# Side-chain changes in a minibinder against a putative pre-16S rRNA nuclease

The target was a putative pre-16S rRNA nuclease from Methylococcales.

Target sequence: MAEVPADSRGATYLGFDFGERNIGVAVGQSVTGTAAPLRTLRAQPSARLWAAISELIDQWLPAGLVVGLSHQQDGSENPITAPTLRFCRQLEGRYRLPVYTVDETLTTAESRTHFYQRRRRKSVEFEQVKDEMAAQLILQTWFSIDKASPR

Starting binder sequence: PETVYDRMSDKQLLQIAELIANELLAQHPDKEELIKEFKEEAKKAIEEGDGAKFLDAIVEFNERIQQ

Here is the predicted structure of the unmutated complex.
Amino acid sequence: MAEVPADSRGATYLGFDFGERNIGVAVGQSVTGTAAPLRTLRAQPSARLWAAISELIDQWLPAGLVVGLSHQQDGSENPITAPTLRFCRQLEGRYRLPVYTVDETLTTAESRTHFYQRRRRKSVEFEQVKDEMAAQLILQTWFSIDKASPR
Amino acid sequence: PETVYDRMSDKQLLQIAELIANELLAQHPDKEELIKEFKEEAKKAIEEGDGAKFLDAIVEFNERIQQ
Repeated sequence: MAEVPADSRGATYLGFDFGERNIGVAVGQSVTGTAAPLRTLRAQPSARLWAAISELIDQWLPAGLVVGLSHQQDGSENPITAPTLRFCRQLEGRYRLPVYTVDETLTTAESRTHFYQRRRRKSVEFEQVKDEMAAQLILQTWFSIDKASPR
Repeated sequence: PETVYDRMSDKQLLQIAELIANELLAQHPDKEELIKEFKEEAKKAIEEGDGAKFLDAIVEFNERIQQ
């Protein structure tokens, strides 16, 4: 039997801005293409990280997980890429949910500027939430790619 | 088929509705009244335990806010 398209049934997703010290997390709804920042998690100790991610998955019941990838303009590998891909494999192994990556270069500088302008914060507040806002942008970028692609 | 919203608690659904409403307001600050209507419709769907109605509210209001 043909599957009903995901956007007609609604789906919740978690997005991740991976870093070796901090991991930003956002939640979003595919139907609206909207996301919201949730939390910034410390990457260490790993037992606390995975407990926190498990809590978020239990809370939000995501249909999938989205992780941002950075690429350098010259095509060379960004040093964070291998750790980020390892994080993706850990997510897949632990939760058995689809894990998608988003090439962060797909967001234009103009779109990034517009995104942050509308959500402007004072410098101190921004530093406290920047990672989860980055996760929000990652997830919203992924939604815009998915909607625009007939794939 | 069931929506994911049918498997969520009232508290989870209220939180989702608030998150959607806040982001829609950030994107469309001139549409505050429409967003209030969305929140009322979402609350009705939550009270009725009807995940499909919750989804319909999201879809309908997302389309209306784009107009």

All structures and binding outcomes here were predicted by computer, and none was measured.

(1) Y5S/Q27L was predicted to weaken binding greatly relative to the starting binder, which remained the incumbent. Binder Y5, in the N-terminal loop, had hydrogen-bonded to target Q29, and binder Q27, in helix 1, had bonded through its backbone to target R118. The variant could not be placed reliably on the target. Serine may have been too short to replace the tyrosine, but the two changes were not separated.

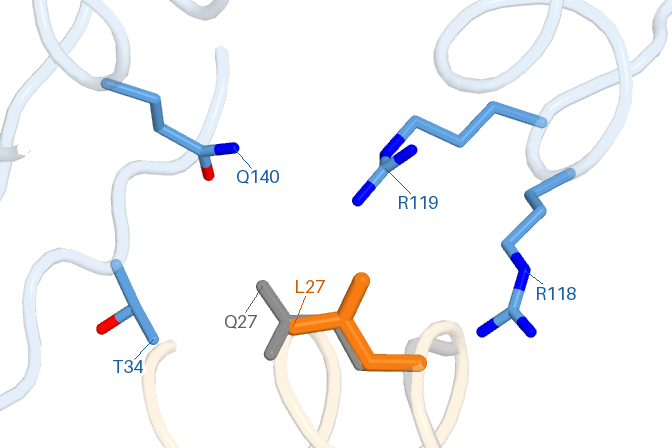
Q27L, with the variant overlaid on the earlier pose near target T34, R118, R119 and Q140 (old side chain gray, new one orange, target residues blue). Throughout, dashed lines are the polar contacts of just the one model drawn; a bond that most other predictions lack is treated as absent in the text.

(2) E23R was a large predicted loss for binding and was dropped. In helix 1, binder E23 had rested against target T34, formed a salt bridge with target R119 and hydrogen-bonded to target Q136. With arginine, no dependable binding geometry emerged. Reversing the charge probably turned an attraction to target R119 into a repulsion.

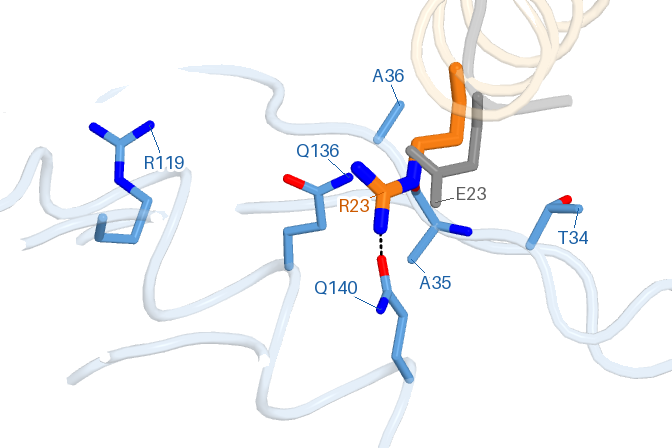
E23R beside target T34, R119, Q136 and Q140.

(3) The A26I variant, built from the incumbent, was by far the stronger predicted binder and took its place. Binder A26, in helix 1, had offered only a backbone hydrogen bond to target R118. Isoleucine kept that bond and also packed against target R119. The larger side chain plausibly covered the nonpolar stem of that arginine, which alanine was too small to reach.

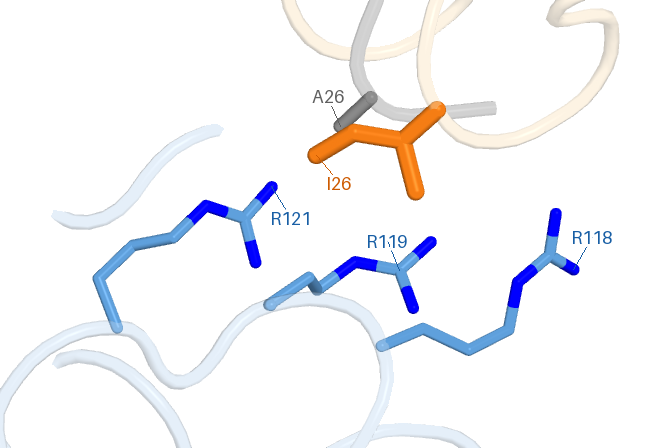
A26I beside target R118, R119 and R121.

(4) With V4F/I26K, the complex was expected to form less readily, so the incumbent stayed. Binder V4, in the N-terminal loop, had touched target L61. Phenylalanine instead spread over target V4, D7, A11, T12, P62 and A63 and made a backbone hydrogen bond to target D7, while binder R7 and Q12 also gained bonds. Binder K26, however, kept neither of the isoleucine's contacts with target R118 and R119. That loss may have outweighed the broader loop contact, although neither change was tested alone.

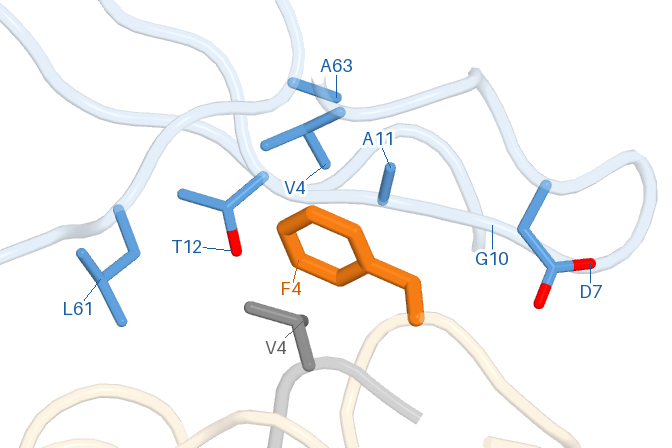
V4F in the binder among target V4, D7, A11, T12, L61 and A63.

(5) E23Q/I26K was predicted to come out behind the incumbent and was not kept. Binder Q23 lay against target T34, A35 and A36 but lacked the glutamate's salt bridge to target R119 and its hydrogen bonds to target Q136 and Q140. Binder K26 only grazed target R118, and the binder shifted on the target. Removing an acid and adding a base beside two target arginines probably made the charges a poorer match.

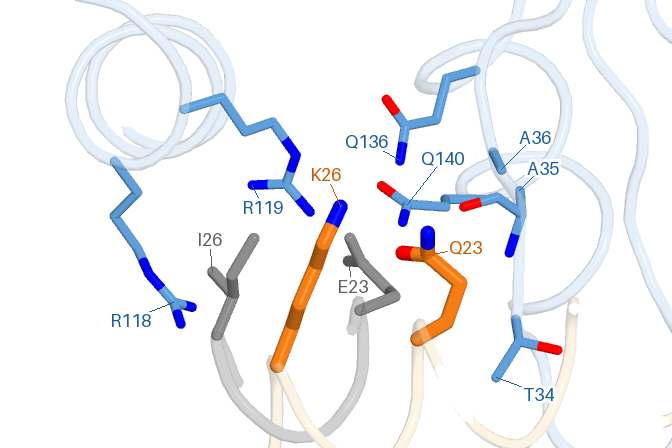
E23Q/I26K near target T34, R118, R119, Q136 and Q140.

(6) I20V/I26L weakened modelled binding, leaving the incumbent in place. In helix 1, the smaller binder V20 still touched target Q29. Binder L26 retained the backbone bond to target R118 but no longer packed against target R119. Leucine branches farther from the backbone than isoleucine and may have fitted the arginine less well, though trimming binder position 20 could also have contributed.

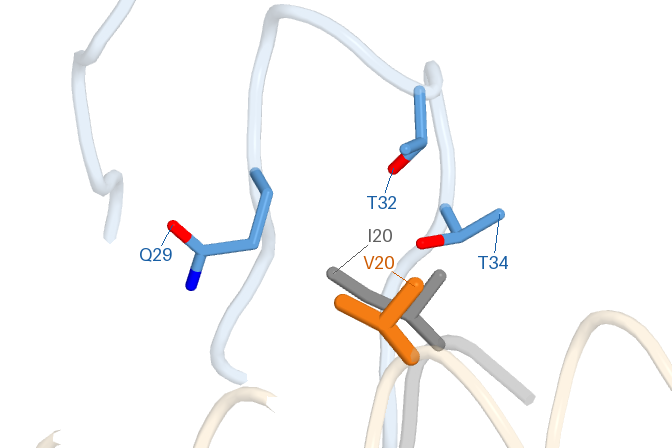
I20V beside target Q29, T32 and T34.

(7) I16L/V59Y was a computed loss for binding and was set aside. In helix 1, binder L16 stayed on target W60 and exchanged target Q29 for target T12. In helix 3, binder Y59 met target V31 just as valine had. Binder Y5 and I58 gained contacts, but binder I26 lost its bond to target R118. The bulky tyrosine found no new partner and may have disturbed how the binder sat.

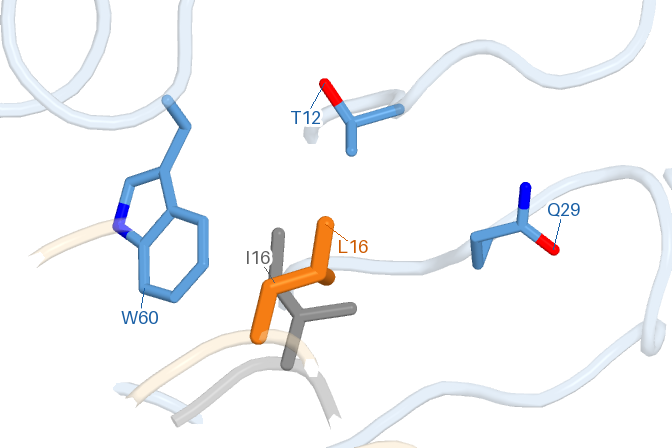
I16L beside target T12, Q29 and W60.

(8) Built from the incumbent, the E23D variant was predicted to be much the weaker binder and was discarded. Aspartate preserved the contact with target T34, the salt bridge to target R119 and the bond to target Q140. It lost the bond to target Q136 and gained one to the backbone of target A35. Elsewhere, binder Y5, I20 and Q27 gained contacts, and binder L55 left target G10. Glutamate's extra reach apparently mattered, but the contacts did not explain so large a drop.

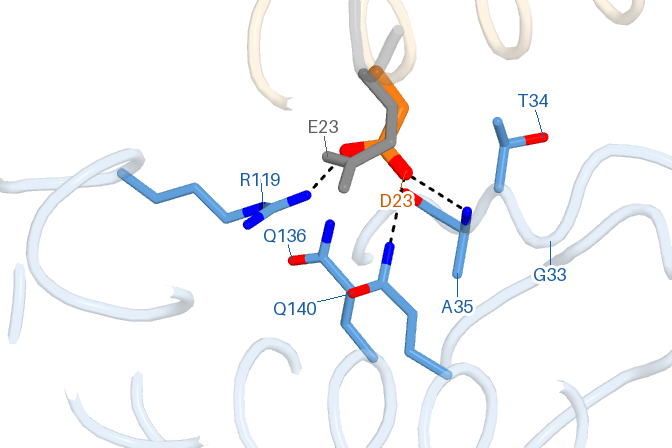
E23D among target T34, A35, R119, Q136 and Q140.

(9) With Q12T, the complex was expected to form more readily, and this design became the incumbent. Binder Q12, in helix 1, had lain against target Q59 and bonded to its backbone. Threonine hydrogen-bonded to the side chain of target Q59 and packed against both that residue and target W60. Binder Q15 also gained a bond to target Q59, and binder N62 reached target V31. Threonine's pairing of a hydroxyl with a methyl group seemed to suit an amide next to an aromatic ring.

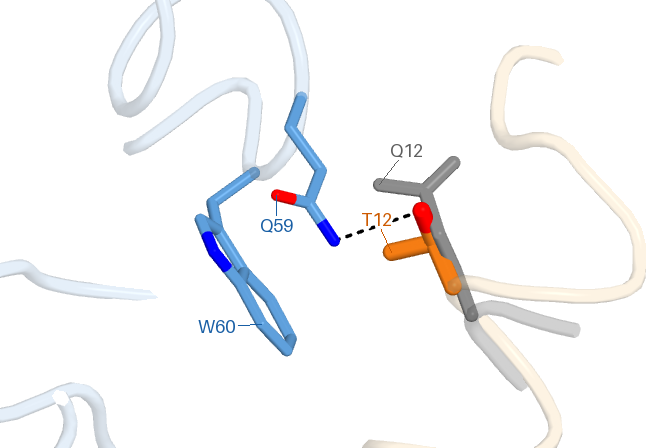
Q12T beside target Q59 and W60.

(10) I16L/L19F came out ahead of the incumbent in the prediction, and both changes were carried forward. Binder L19, in helix 1, had touched only target A36, whereas phenylalanine reached target V27, A36, L38 and W60. Binder L16 kept target W60 but gave up target Q29, which binder I58 now contacted. The ring probably filled a hydrophobic patch that leucine had covered only in part. Its share of the gain could not be separated from that of I16L.

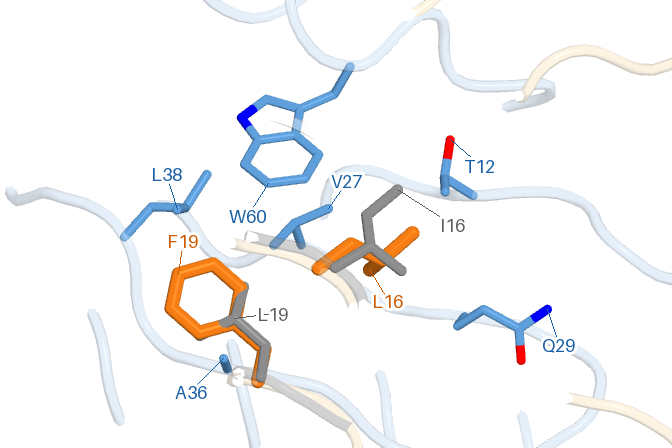
I16L/L19F among target V27, Q29, A36, L38 and W60.

(11) E23V/L55S was predicted to weaken binding and was not retained. Binder V23 still touched target T34 but could not reproduce the polar bonds to target R119, Q136 and Q140. In helix 3, binder L55 had rested on target G10, while serine found no lasting contact. Binder Y5 also lost its bond to that glycine, and binder I26 its bond to target R118. Either change could have been responsible.

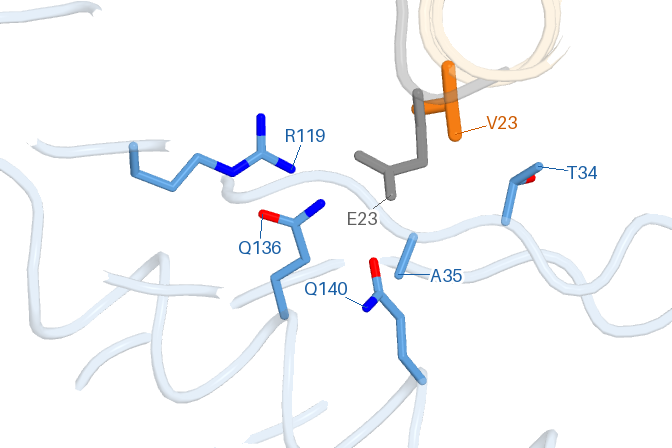
E23V beside target T34, R119, Q136 and Q140.

(12) L24K was a large loss for predicted binding, and the incumbent stood. Binder L24, in helix 1, had packed against target T34, but lysine made no stable contact. The binder moved, losing the bond from its T12 to target Q59 and the packing of its R7 and Q15 against target L61 and W60, respectively. These distant effects suggested that the nonpolar leucine helped to seat the whole helix.

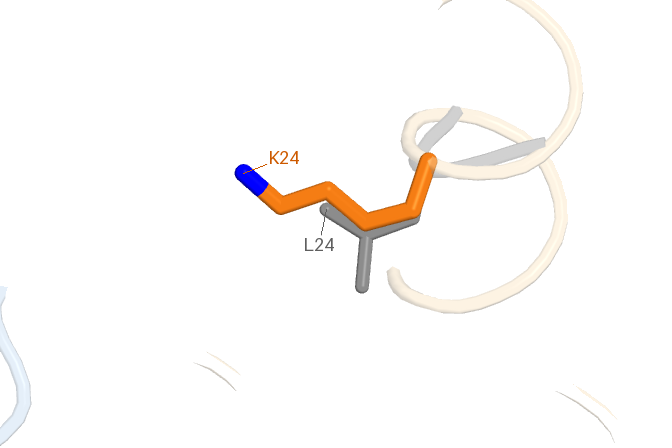
L24K, with the old binder overlaid on the new pose and no target residue within drawing range.

(13) The Q15R/I26K variant of the incumbent was modelled as the weaker binder and was dropped. In helix 1, binder R15 stayed against target W60 but lacked the glutamine's hydrogen bond to target Q59. Binder K26 this time kept the contacts with target R118 and R119, which put its positive charge close to that of R119. Repulsion there and the missing bond were both plausible costs.

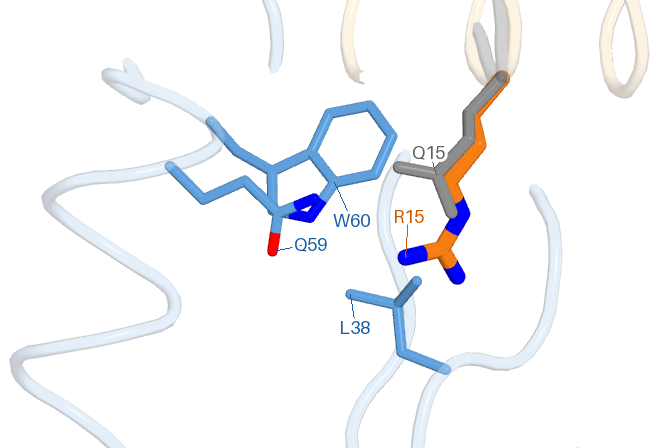
Q15R beside target L38, Q59 and W60.

(14) With V4L/R7E, the complex was expected to form about as readily as before, and the incumbent was kept. Both binder loop residues had packed against target L61. Binder L4 moved to target A11, and binder E7 only brushed target L61. These loop contacts appeared to matter little, unless the two changes offset each other.

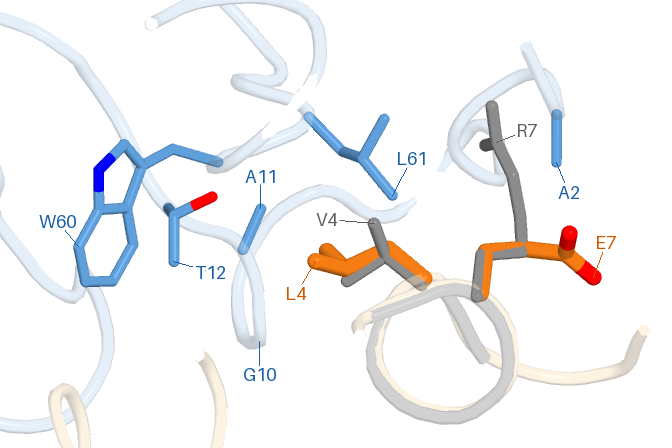
V4L/R7E near target G10, A11, T12, W60 and L61.

(15) I20Q/E23L was predicted to fall behind the incumbent and was not adopted. Binder Q20 traded the isoleucine's packing against target Q29 and T32 for a hydrogen bond to target T34. Binder L23 lost the glutamate's polar bonds and made only glancing contact with target T34, A35 and Q136. Nearby, binder L24 and I26 came away from target T34 and R119, respectively. The new bond apparently did not make up for these losses.

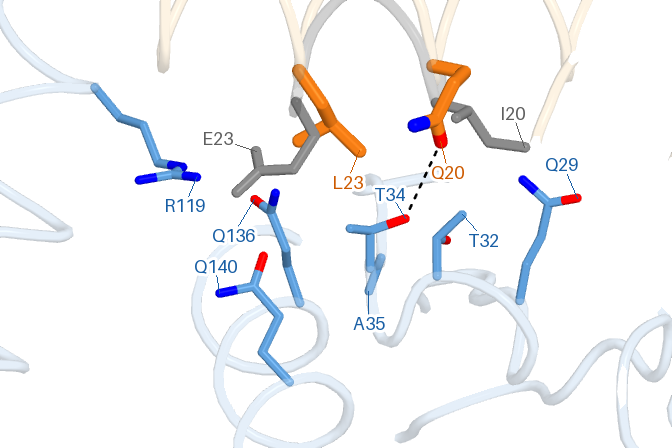
I20Q/E23L among target Q29, T32, T34, R119 and Q136.

(16) I26V left predicted binding essentially unchanged, so the incumbent kept its isoleucine. Binder V26 preserved both the backbone bond to target R118 and the packing against target R119. Valine and isoleucine both branch at the beta carbon, which suggested that nonpolar bulk close to the backbone was enough for this contact.

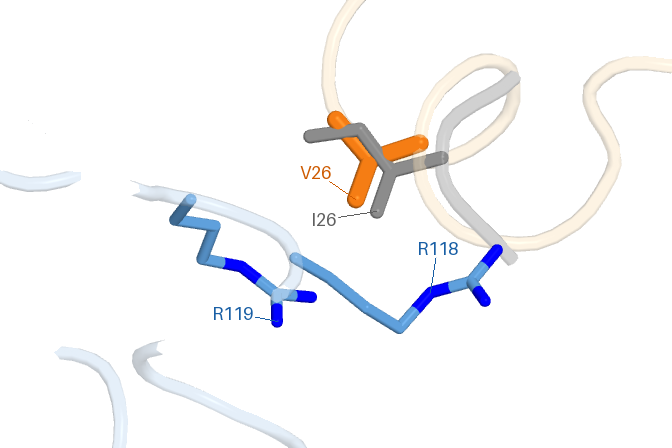
I26V beside target R118 and R119.

The best design overall was design 10, which carried Q12T/I16L/L19F/A26I. Its interface was modelled with confidence, and it was predicted to bind far better than the starting binder.

Final binder sequence: PETVYDRMSDKTLLQLAEFIANELLIQHPDKEELIKEFKEEAKKAIEEGDGAKFLDAIVEFNERIQQ

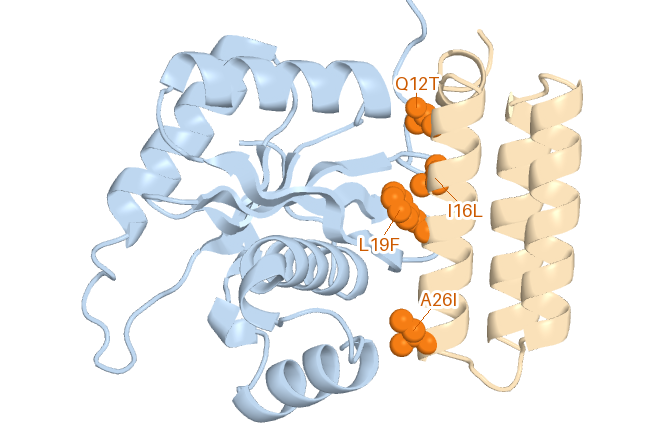
The final complex, with the target pale blue, the binder pale orange and side chains that differ from the start as orange spheres.

The predictions favored an interface carried mainly by binder helix 1. Glutamate was preferred at binder position 23, where it linked target R119, Q136 and Q140. Arginine and even aspartate were very costly there, and designs with glutamine, valine or leucine also fell behind, each alongside a second change. Binder position 24 strongly favored leucine over lysine against target T34. Binder position 26 favored isoleucine or valine against target R119. Alanine was much poorer there, and every design with leucine or lysine lost ground, though neither was tested alone.

Toward the start of the helix, the predictions favored threonine at binder position 12, beside target Q59 and W60. They also favored binder F19, introduced together with L16, on the hydrophobic patch of target V27, A36, L38 and W60. Paired changes gave weaker grounds for keeping binder Y5, Q15, I20, L55 and V59, while binder positions 4 and 7 appeared tolerant. The main things to avoid were shortening or neutralizing binder E23 and placing positive charge at binder positions 23, 24 or 26, on the stretch of helix near target R118 and R119.